# Tuning a nanobody against the molybdopterin synthase sulfur carrier subunit

The target is the sulfur carrier subunit of molybdopterin synthase, a small protein involved in molybdenum cofactor biosynthesis.

Target sequence: MPKVTVRYWAAAKAAAGVAEEPFDAATLAEALDAVRERHPGELTRVLRRCSFLIDGDPVGTRGHETVRLADGGTVEVLPPFAGG

Starting nanobody: EVQLVESGGGLVQPGGSLTLSCAASGFTSSFNIAAWYRQAPGKKRELVAGVMGETDINYMDSVKGRFTISRDNAKNSVYLQMNSLRAEDTAVYYCAAIRMPSPDVIYSYWGQGTLVTVSS

Structure prediction before any mutation:
């Protein structure tokens, strides 16, 4: 099982109460399921509007279950911005 | 065209300091995230420090208290002050910028990298 770091920004960091935390997950979908399980309240609500980077690269429109994670990899959780 | 140009890398002894600079050109609006990543041989690229907007900053744990990220919006520049350098900080350091013009659209831009070597 890959060990990954999930890092939170802005509203997601406020909702999580920490800047980052570890999870065991093989795909982005599994990582996000684990995040929702650990944080069933506000962070789960915030996640519905977030975008993600995998090792610095945008996920884009890919289905989260198709996005594989590597051991030591990082998921950045980016809430939406009002411009500028 | 958007260009990110890093400078400031070099050879330094353990305990030393370096300042990395990243100048952005060809980009007329501020980017949403400015960051420094690094990649050592045989390792994955990892975030060293980043700033979202003007005030939301993240550092990787091993550099907290030693490295400081800052940005100068007037010069469209991002800096990484690196103090108390260790051998494990040896890597190619990359400047990255993320632009999110709408909720569904993310663009990432990368510099060519600058080598930092920390060795006795």
């Amino acid at each position: 099982m890959p060990k990954v770091t999930v890092r939170y920004w802005a509203a997601a960091k406020a909702a999580a109460g920490v800047a980052e935390e570890p999870f065991d997950a093989a795909t982005l979908a599994e990582a996000l399921d684990a995040v929702r399980e650990r944080h069933p309240g506000e962070l789960t609500r915030v996640l519905r509007r977030c975008s993600f980077l995998i090792d610095g690269d945008p996920v884009g429109t890919r289905g989260h279950e198709t996005v594989r994670l590597a051991d030591g990899g990082t998921v950045e959780v980016l809430p939406p911005f009002a411009g500028g | 065209e958007v260009q990110l140009v890093e400078s400031g890398g070099g050879l330094v002894q353990p305990g030393g300091s370096l300042t990395l600079s990243c100048a952005a050109s060809g980009f007329t609006s501020s980017f949403n995230i400015a960051a420094w990543y690094r990649q050592a041989p045989g390792k994955k690229r990892e975030l060293v420090a980043g700033v979202m907007g003007e005030t939301d900053i993240n550092y990787m744990d091993s550099v907290k208290g030693r490295f400081t990220i800052s940005r100068d919006n007037a010069k469209n520049s991002v800096y990484l002050q690196m103090n108390s350098l260790r051998a494990e900080d040896t890597a190619v350091y990359y400047c990255a910028a993320i632009r999110m013009p709408s909720p569904d659209v993310i663009y990432s831009y990368w510099g060519q990298g600058t080598l930092v070597t920390v060795s006795s």

The site spans target strand residues Arg7, Trp9, Ser51, Leu53 and Leu78, plus nearby loops and helices. Numbering is sequential along each chain, and residues belong to the nanobody unless assigned to the target. All structures and outcomes here are computed, and none has been confirmed experimentally.

## I33W/G50I

Ile33 in CDR1 rests against target Leu78, while Gly50 in CDR2 grazes target Trp9. Predicted affinity falls sharply. No reliable binding pose emerges, possibly because the larger side chains crowd the interface.

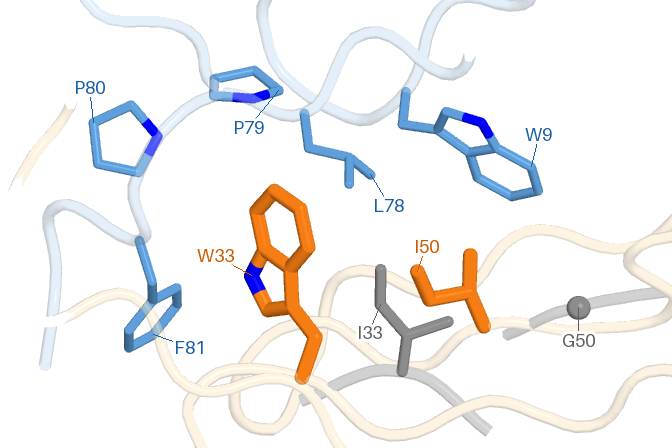
I33W/G50I near Trp9, Leu78 and Phe81 of the target, with old side chains gray, new ones orange and target residues blue. These views use one predicted model apiece and draw its polar contacts as dashes; the description keeps to bonds found in a majority of the models.

## S30T/G50Y

Ser30 in CDR1 has no lasting contact, and Gly50 lies beside target Trp9. This candidate is predicted to destabilize the complex severely. Again the pose is unresolved, casting suspicion on bulk at position 50.

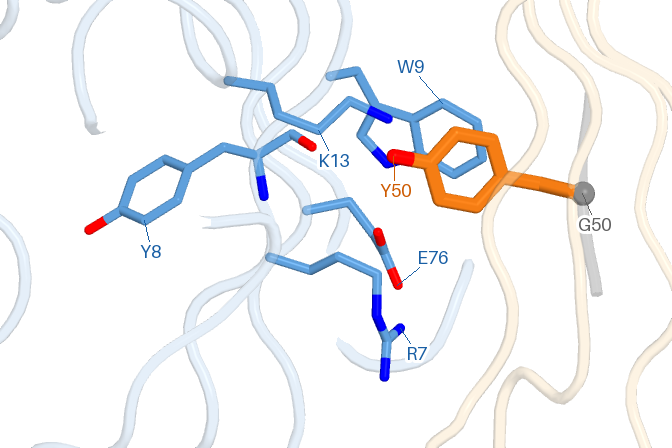
G50Y overlaid on the earlier pose, near target Arg7, Trp9 and Glu76.

## P103R/I106V

In CDR3, Pro103 makes a backbone hydrogen bond to target Ser51, and Ile106 touches target Ser51 and Pro58. Predicted affinity rises, making this the working design. Arg103 keeps that bond, adds one to the target Arg48 backbone and lies along target Arg49 and Cys50, while Val106 retains target Pro58. The longer reach at 103 plausibly helps, though neither substitution is isolated.

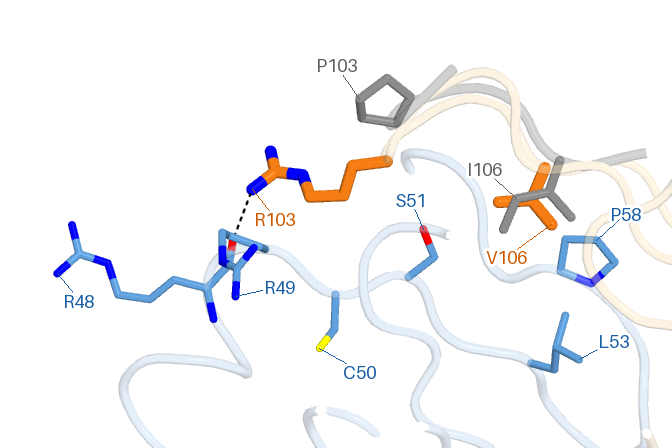
P103R/I106V with target Arg48 through Ser51 and Pro58.

## G50Y/V51I

Gly50 and Val51 both just brush target Trp9. Predicted affinity falls steeply. Tyr50 meets target Trp9 and bonds to the target Ala10 backbone, but Ile57 and Asn58 lose hydrogen bonds to target Lys13 and Tyr8. The ring may displace that stretch of CDR2.

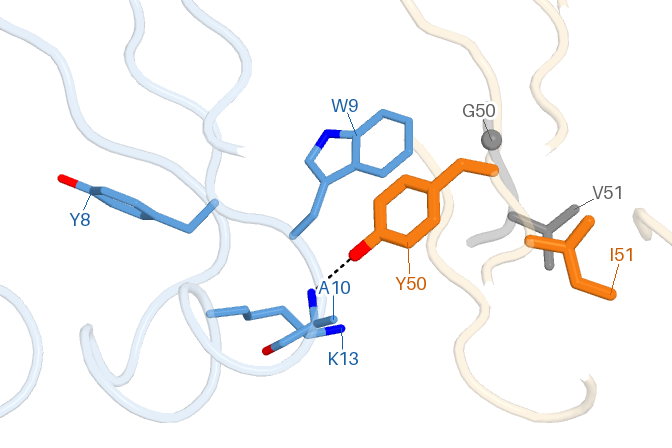
G50Y/V51I beside target Tyr8, Trp9, Ala10 and Lys13.

## G50F/N58Y

Gly50 skims target Trp9. Asn58, also in CDR2, touches target Arg7 and Trp9 and hydrogen-bonds to the target's Lys13 and Tyr8 backbone. The pair is predicted to destabilize the complex. Phe50 reaches target Trp9, Leu53 and Leu78, and Tyr58 bonds to target Arg7, apparently too little to repay the loss of both asparagine bonds.

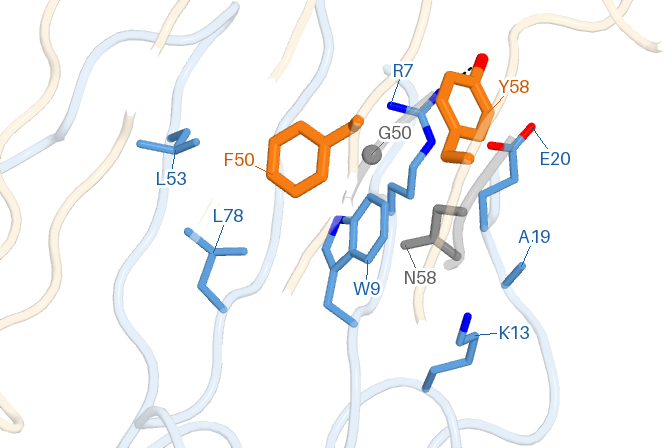
G50F/N58Y among target Arg7, Trp9, Leu53 and Leu78.

## N58Y/R103E

Asn58 bonds to target Tyr8 and Lys13, and Arg103 runs along target Arg48 through Ser51. Predicted affinity holds about steady, so the working design stays. Glu103 forms a salt bridge with target Arg49, and Tyr58 again bonds to target Arg7. The substitutions could be neutral or cancel out.

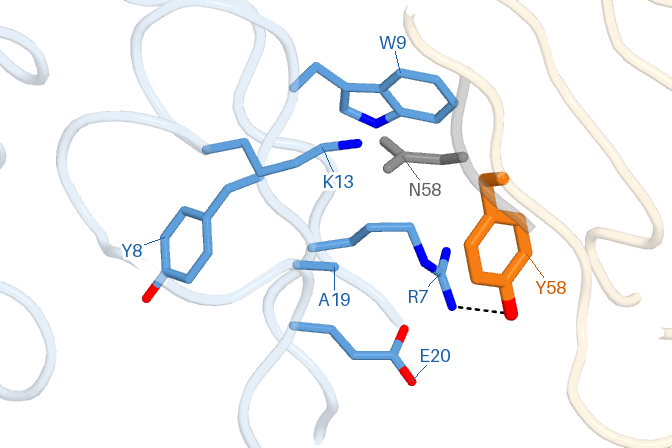
N58Y near target Arg7, Tyr8 and Trp9.

## D56G/V106P

Asp56 in CDR2 pairs with target Lys13 and bonds to the target Ala10 backbone, while Val106 touches target Pro58. Predicted affinity falls. Glycine gives up the salt bridge, Pro106 shifts to target Ser51, and Arg103 loses its hold on target Arg48 through Cys50. Either loop could be responsible.

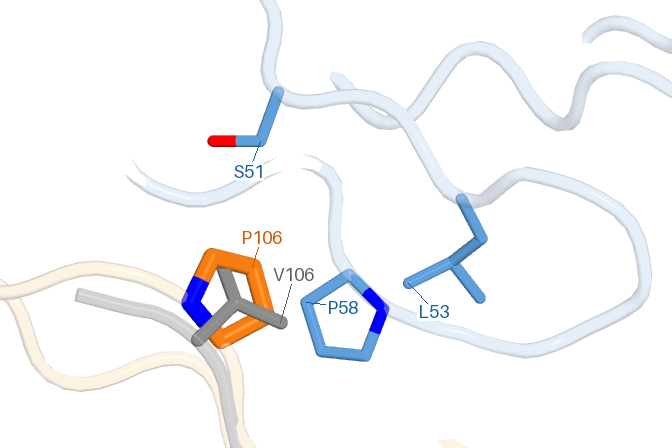
V106P with target Ser51, Leu53 and Pro58.

## Y59L/D104L

Tyr59 in CDR2 grazes target Arg7, and Asp104 in CDR3 touches target Thr61. The candidate is predicted to stabilize the complex and is carried forward. The Leu59 backbone now bonds to target Arg7, and Leu104 keeps the aspartate's contact. The new bond may help, as may avoiding a partly buried charge.

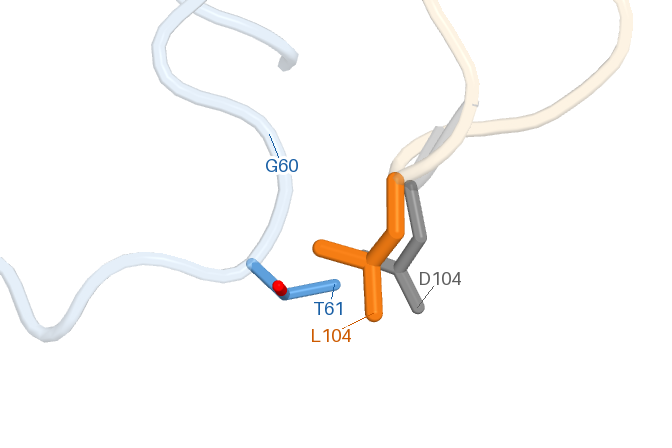
D104L beside target Gly60 and Thr61.

## N32M/V106F

Asn32 in CDR1 contacts target Phe81, and Val106 sits on target Pro58. Predicted affinity drops heavily. Both new side chains reach target Leu78, and Phe106 adds target Ser51 and Leu53. However, Met100 loses target Leu78 and framework Tyr37 loses its bond to target Glu76, suggesting that the bulk displaces useful contacts.

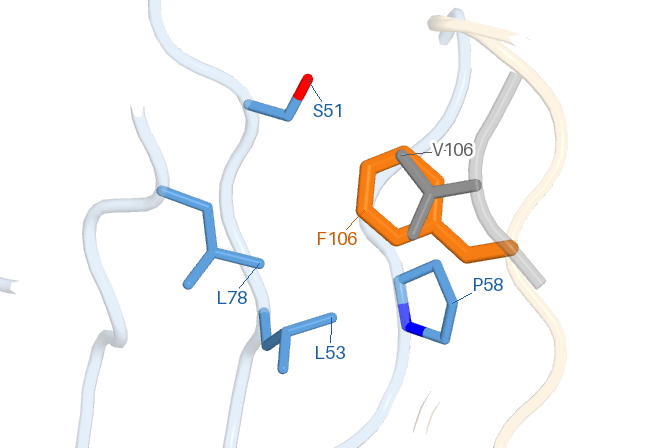
V106F among target Ser51, Leu53, Pro58 and Leu78.

## G50H/M52I

Gly50 borders target Trp9, and its CDR2 neighbor Met52 touches target Trp9 and Phe81. This pair is predicted to destabilize the complex greatly. Ile52 keeps both partners and His50 presses against target Trp9, while Asn58 loses target Arg7. Crowding at 50 is again plausible.

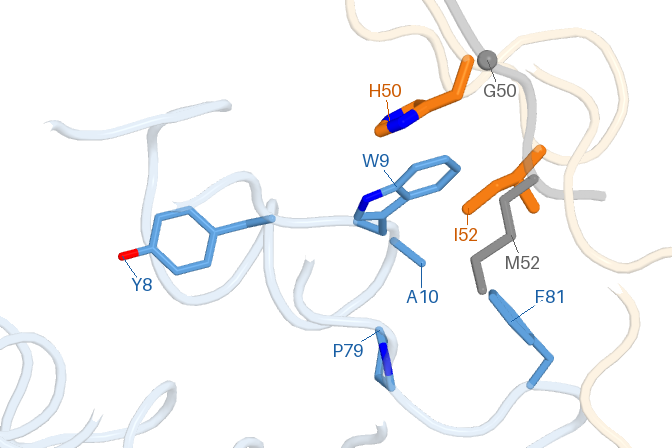
G50H/M52I near target Trp9 and Phe81.

## N58Y/S108E

Asn58 bonds to the target Tyr8 backbone, and Ser108 in CDR3 touches target Pro58. Predicted affinity falls. Tyr58 trades that bond for one to target Arg7, and Glu108 lands near target Asp57, where two negative charges probably repel.

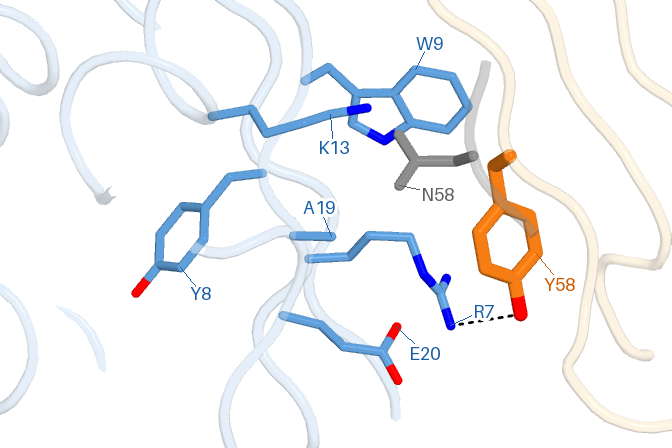
N58Y with target Arg7, Tyr8 and Trp9.

## N32S/N58D

Asn32 touches target Phe81, and Asn58 engages target Arg7, Tyr8 and Trp9. The substitutions are predicted to destabilize the complex. Ser32 keeps its contact, while Asp58 gains a salt bridge to target Arg7 but loses the target Tyr8 backbone bond. That may matter, since aspartate lacks asparagine's hydrogen-bond donor.

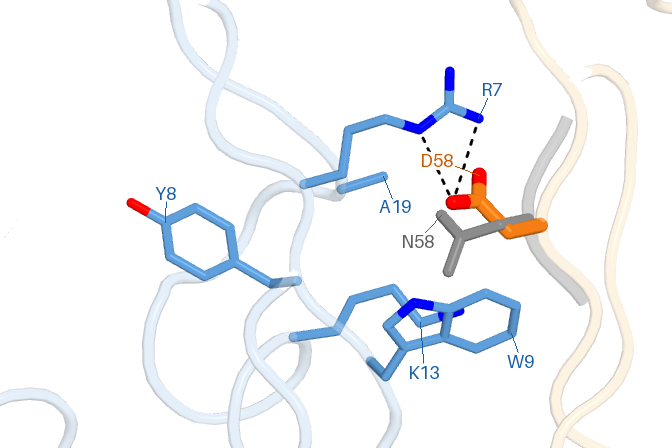
N58D beside target Arg7, Tyr8 and Trp9.

## D56P/I98N

Asp56 holds target Ala10 and Lys13, while Ile98 in CDR3 lightly touches target Leu53 and Leu78. Predicted affinity falls a long way. The nanobody adopts a different pose, with Pro56 grazing target Arg7 and Asn98 lacking a steady partner. Losing the salt bridge or the hydrophobic side chain could drive this.

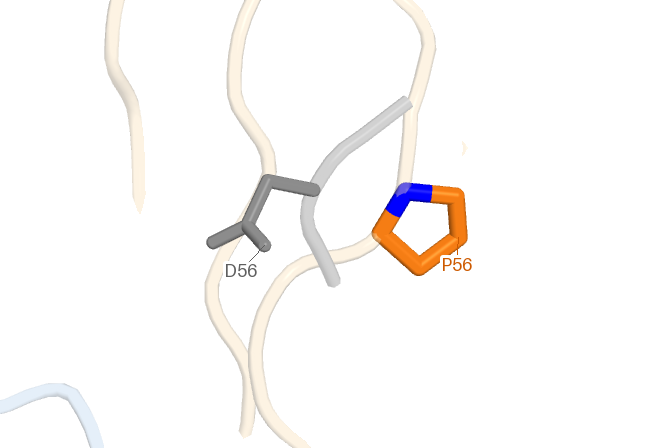
D56P, with the old binder superimposed on the new pose.

## R103P/V105I

Arg103 contacts target Arg49, Cys50 and Ser51, whereas Val105 has no lasting partner. Predicted affinity declines. Neither new residue engages the target, and Leu104 leaves target Thr61, so this part of CDR3 seems to disengage.

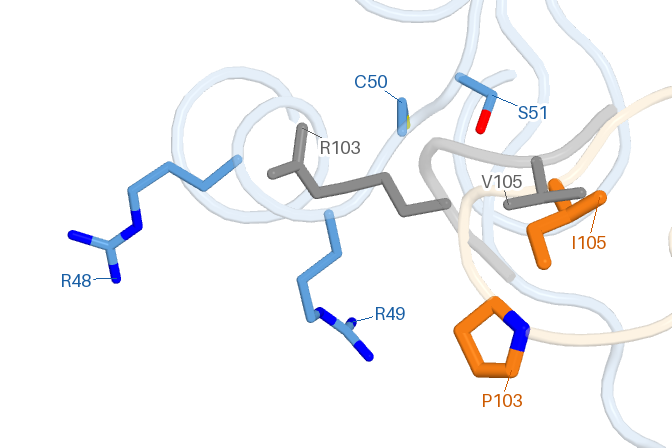
R103P/V105I near target Arg48 through Ser51.

## G50M/S102T

Gly50 skims target Trp9, and Ser102 in CDR3 skims target Ser51. The candidate is predicted to destabilize the complex markedly. Thr102 changes little, but as Met50 meets target Trp9, Ile33 loses that ring and Tyr37 loses its bond to target Glu76. Even a flexible side chain appears too large here.

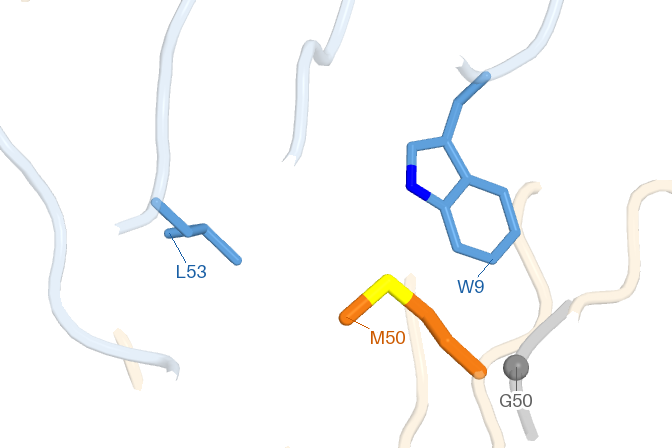
G50M with target Trp9 and Leu53.

## L59Y/R103P

Both substitutions restore starting residues, replacing Leu59, bonded to target Arg7, and Arg103, lying along target Arg49 through Ser51. Predicted affinity falls. Tyr59 loses its bond and Pro103 keeps only the backbone bond to target Ser51, consistent with the lost contacts being useful.

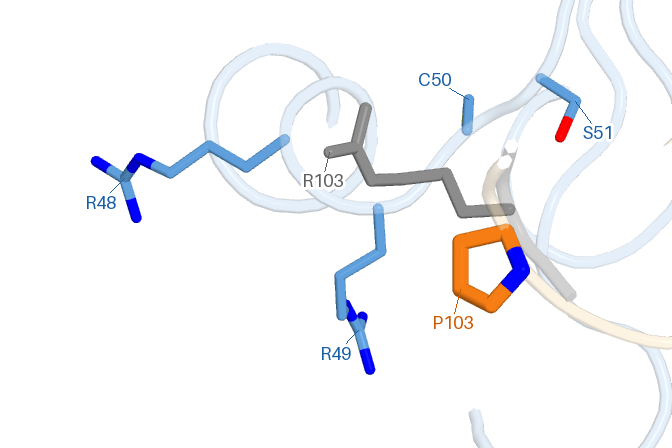
R103P beside target Arg48 through Ser51.

## T28L/S108V

Thr28 in CDR1 has no steady contact, and Ser108 rests on target Pro58. Predicted affinity rises, and both substitutions join the working design. Leu28 stays off the target, while framework Leu47 gains a backbone bond to target Arg7. Val108 still meets target Pro58 and may suit its nonpolar ring better, though the contacts do not settle the cause.

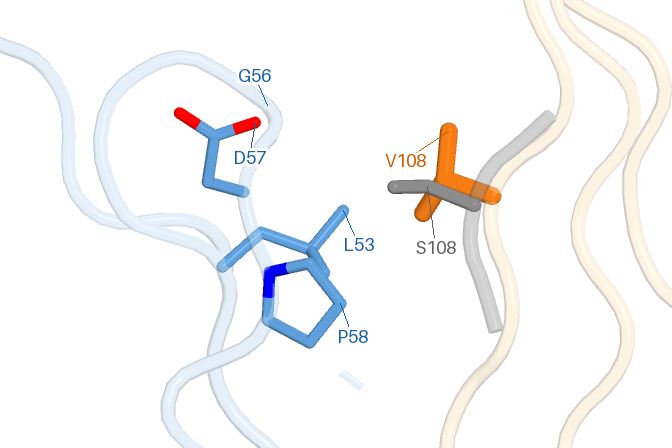
S108V near target Leu53, Asp57 and Pro58.

## M52L/R103Y

Met52 touches target Trp9 and Phe81, and Arg103 contacts target Arg49 through Ser51. The pair is predicted to stabilize the complex and is kept. Leu52 retains target Trp9, while Tyr103 lies against target Arg49 and Pro80 and preserves the backbone bond to target Ser51. Tyrosine may supply packing without putting positive charge beside an arginine.

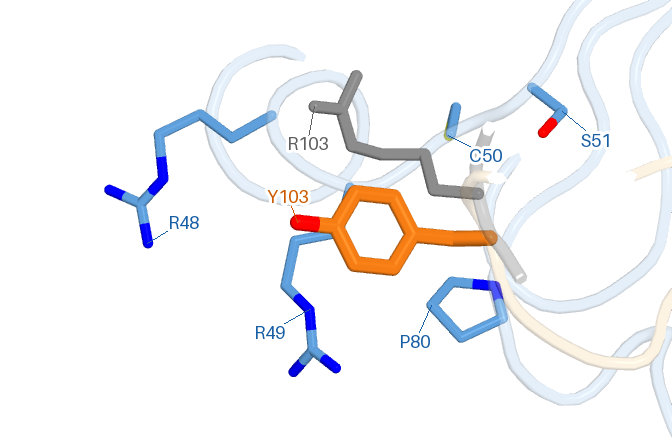
R103Y with target Arg49, Ser51 and Pro80.

## The resulting design

That candidate is the best overall, with predicted affinity far above the start. It carries T28L/M52L/Y59L/P103Y/D104L/I106V/S108V.

Final sequence: EVQLVESGGGLVQPGGSLTLSCAASGFLSSFNIAAWYRQAPGKKRELVAGVLGETDINLMDSVKGRFTISRDNAKNSVYLQMNSLRAEDTAVYYCAAIRMPSYLVVYVYWGQGTLVTVSS

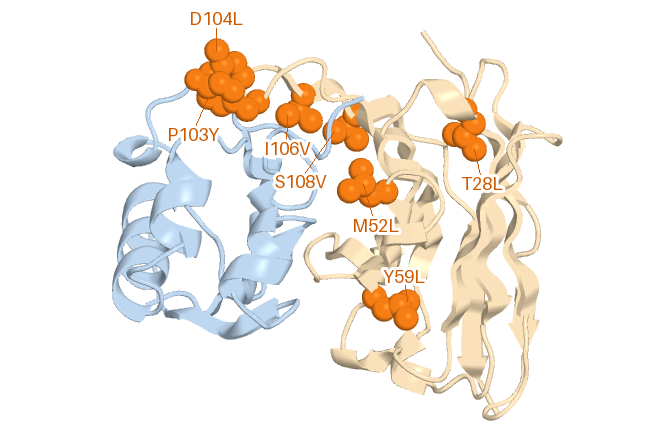
The final complex, with the target pale blue, the nanobody pale orange and substituted side chains as orange spheres.

## What this target wants

In CDR2, the predictions favor glycine at 50, an aliphatic residue at 52 against target Trp9, Asp56 paired with target Lys13, and Asn58 bonded to the target Tyr8 backbone. In CDR3, they favor a long or aromatic side chain at 103 reaching target Arg49, and compact hydrophobic residues at 106 and 108 over target Pro58. Leucines at 28, 59 and 104 accompany gains, but every gain comes from paired substitutions, so individual credit is uncertain. Framework Tyr37, Lys44, Arg45, Leu47 and Trp110 also carry the modelled interface, though none is varied.

The predictions disfavor bulk at 50 most consistently. Candidates that remove Asp56, return proline to 103, put proline or phenylalanine at 106, or bring an acid near target Asp57 also fare worse. Extra contacts often fail to help when established hydrogen bonds are lost to make them.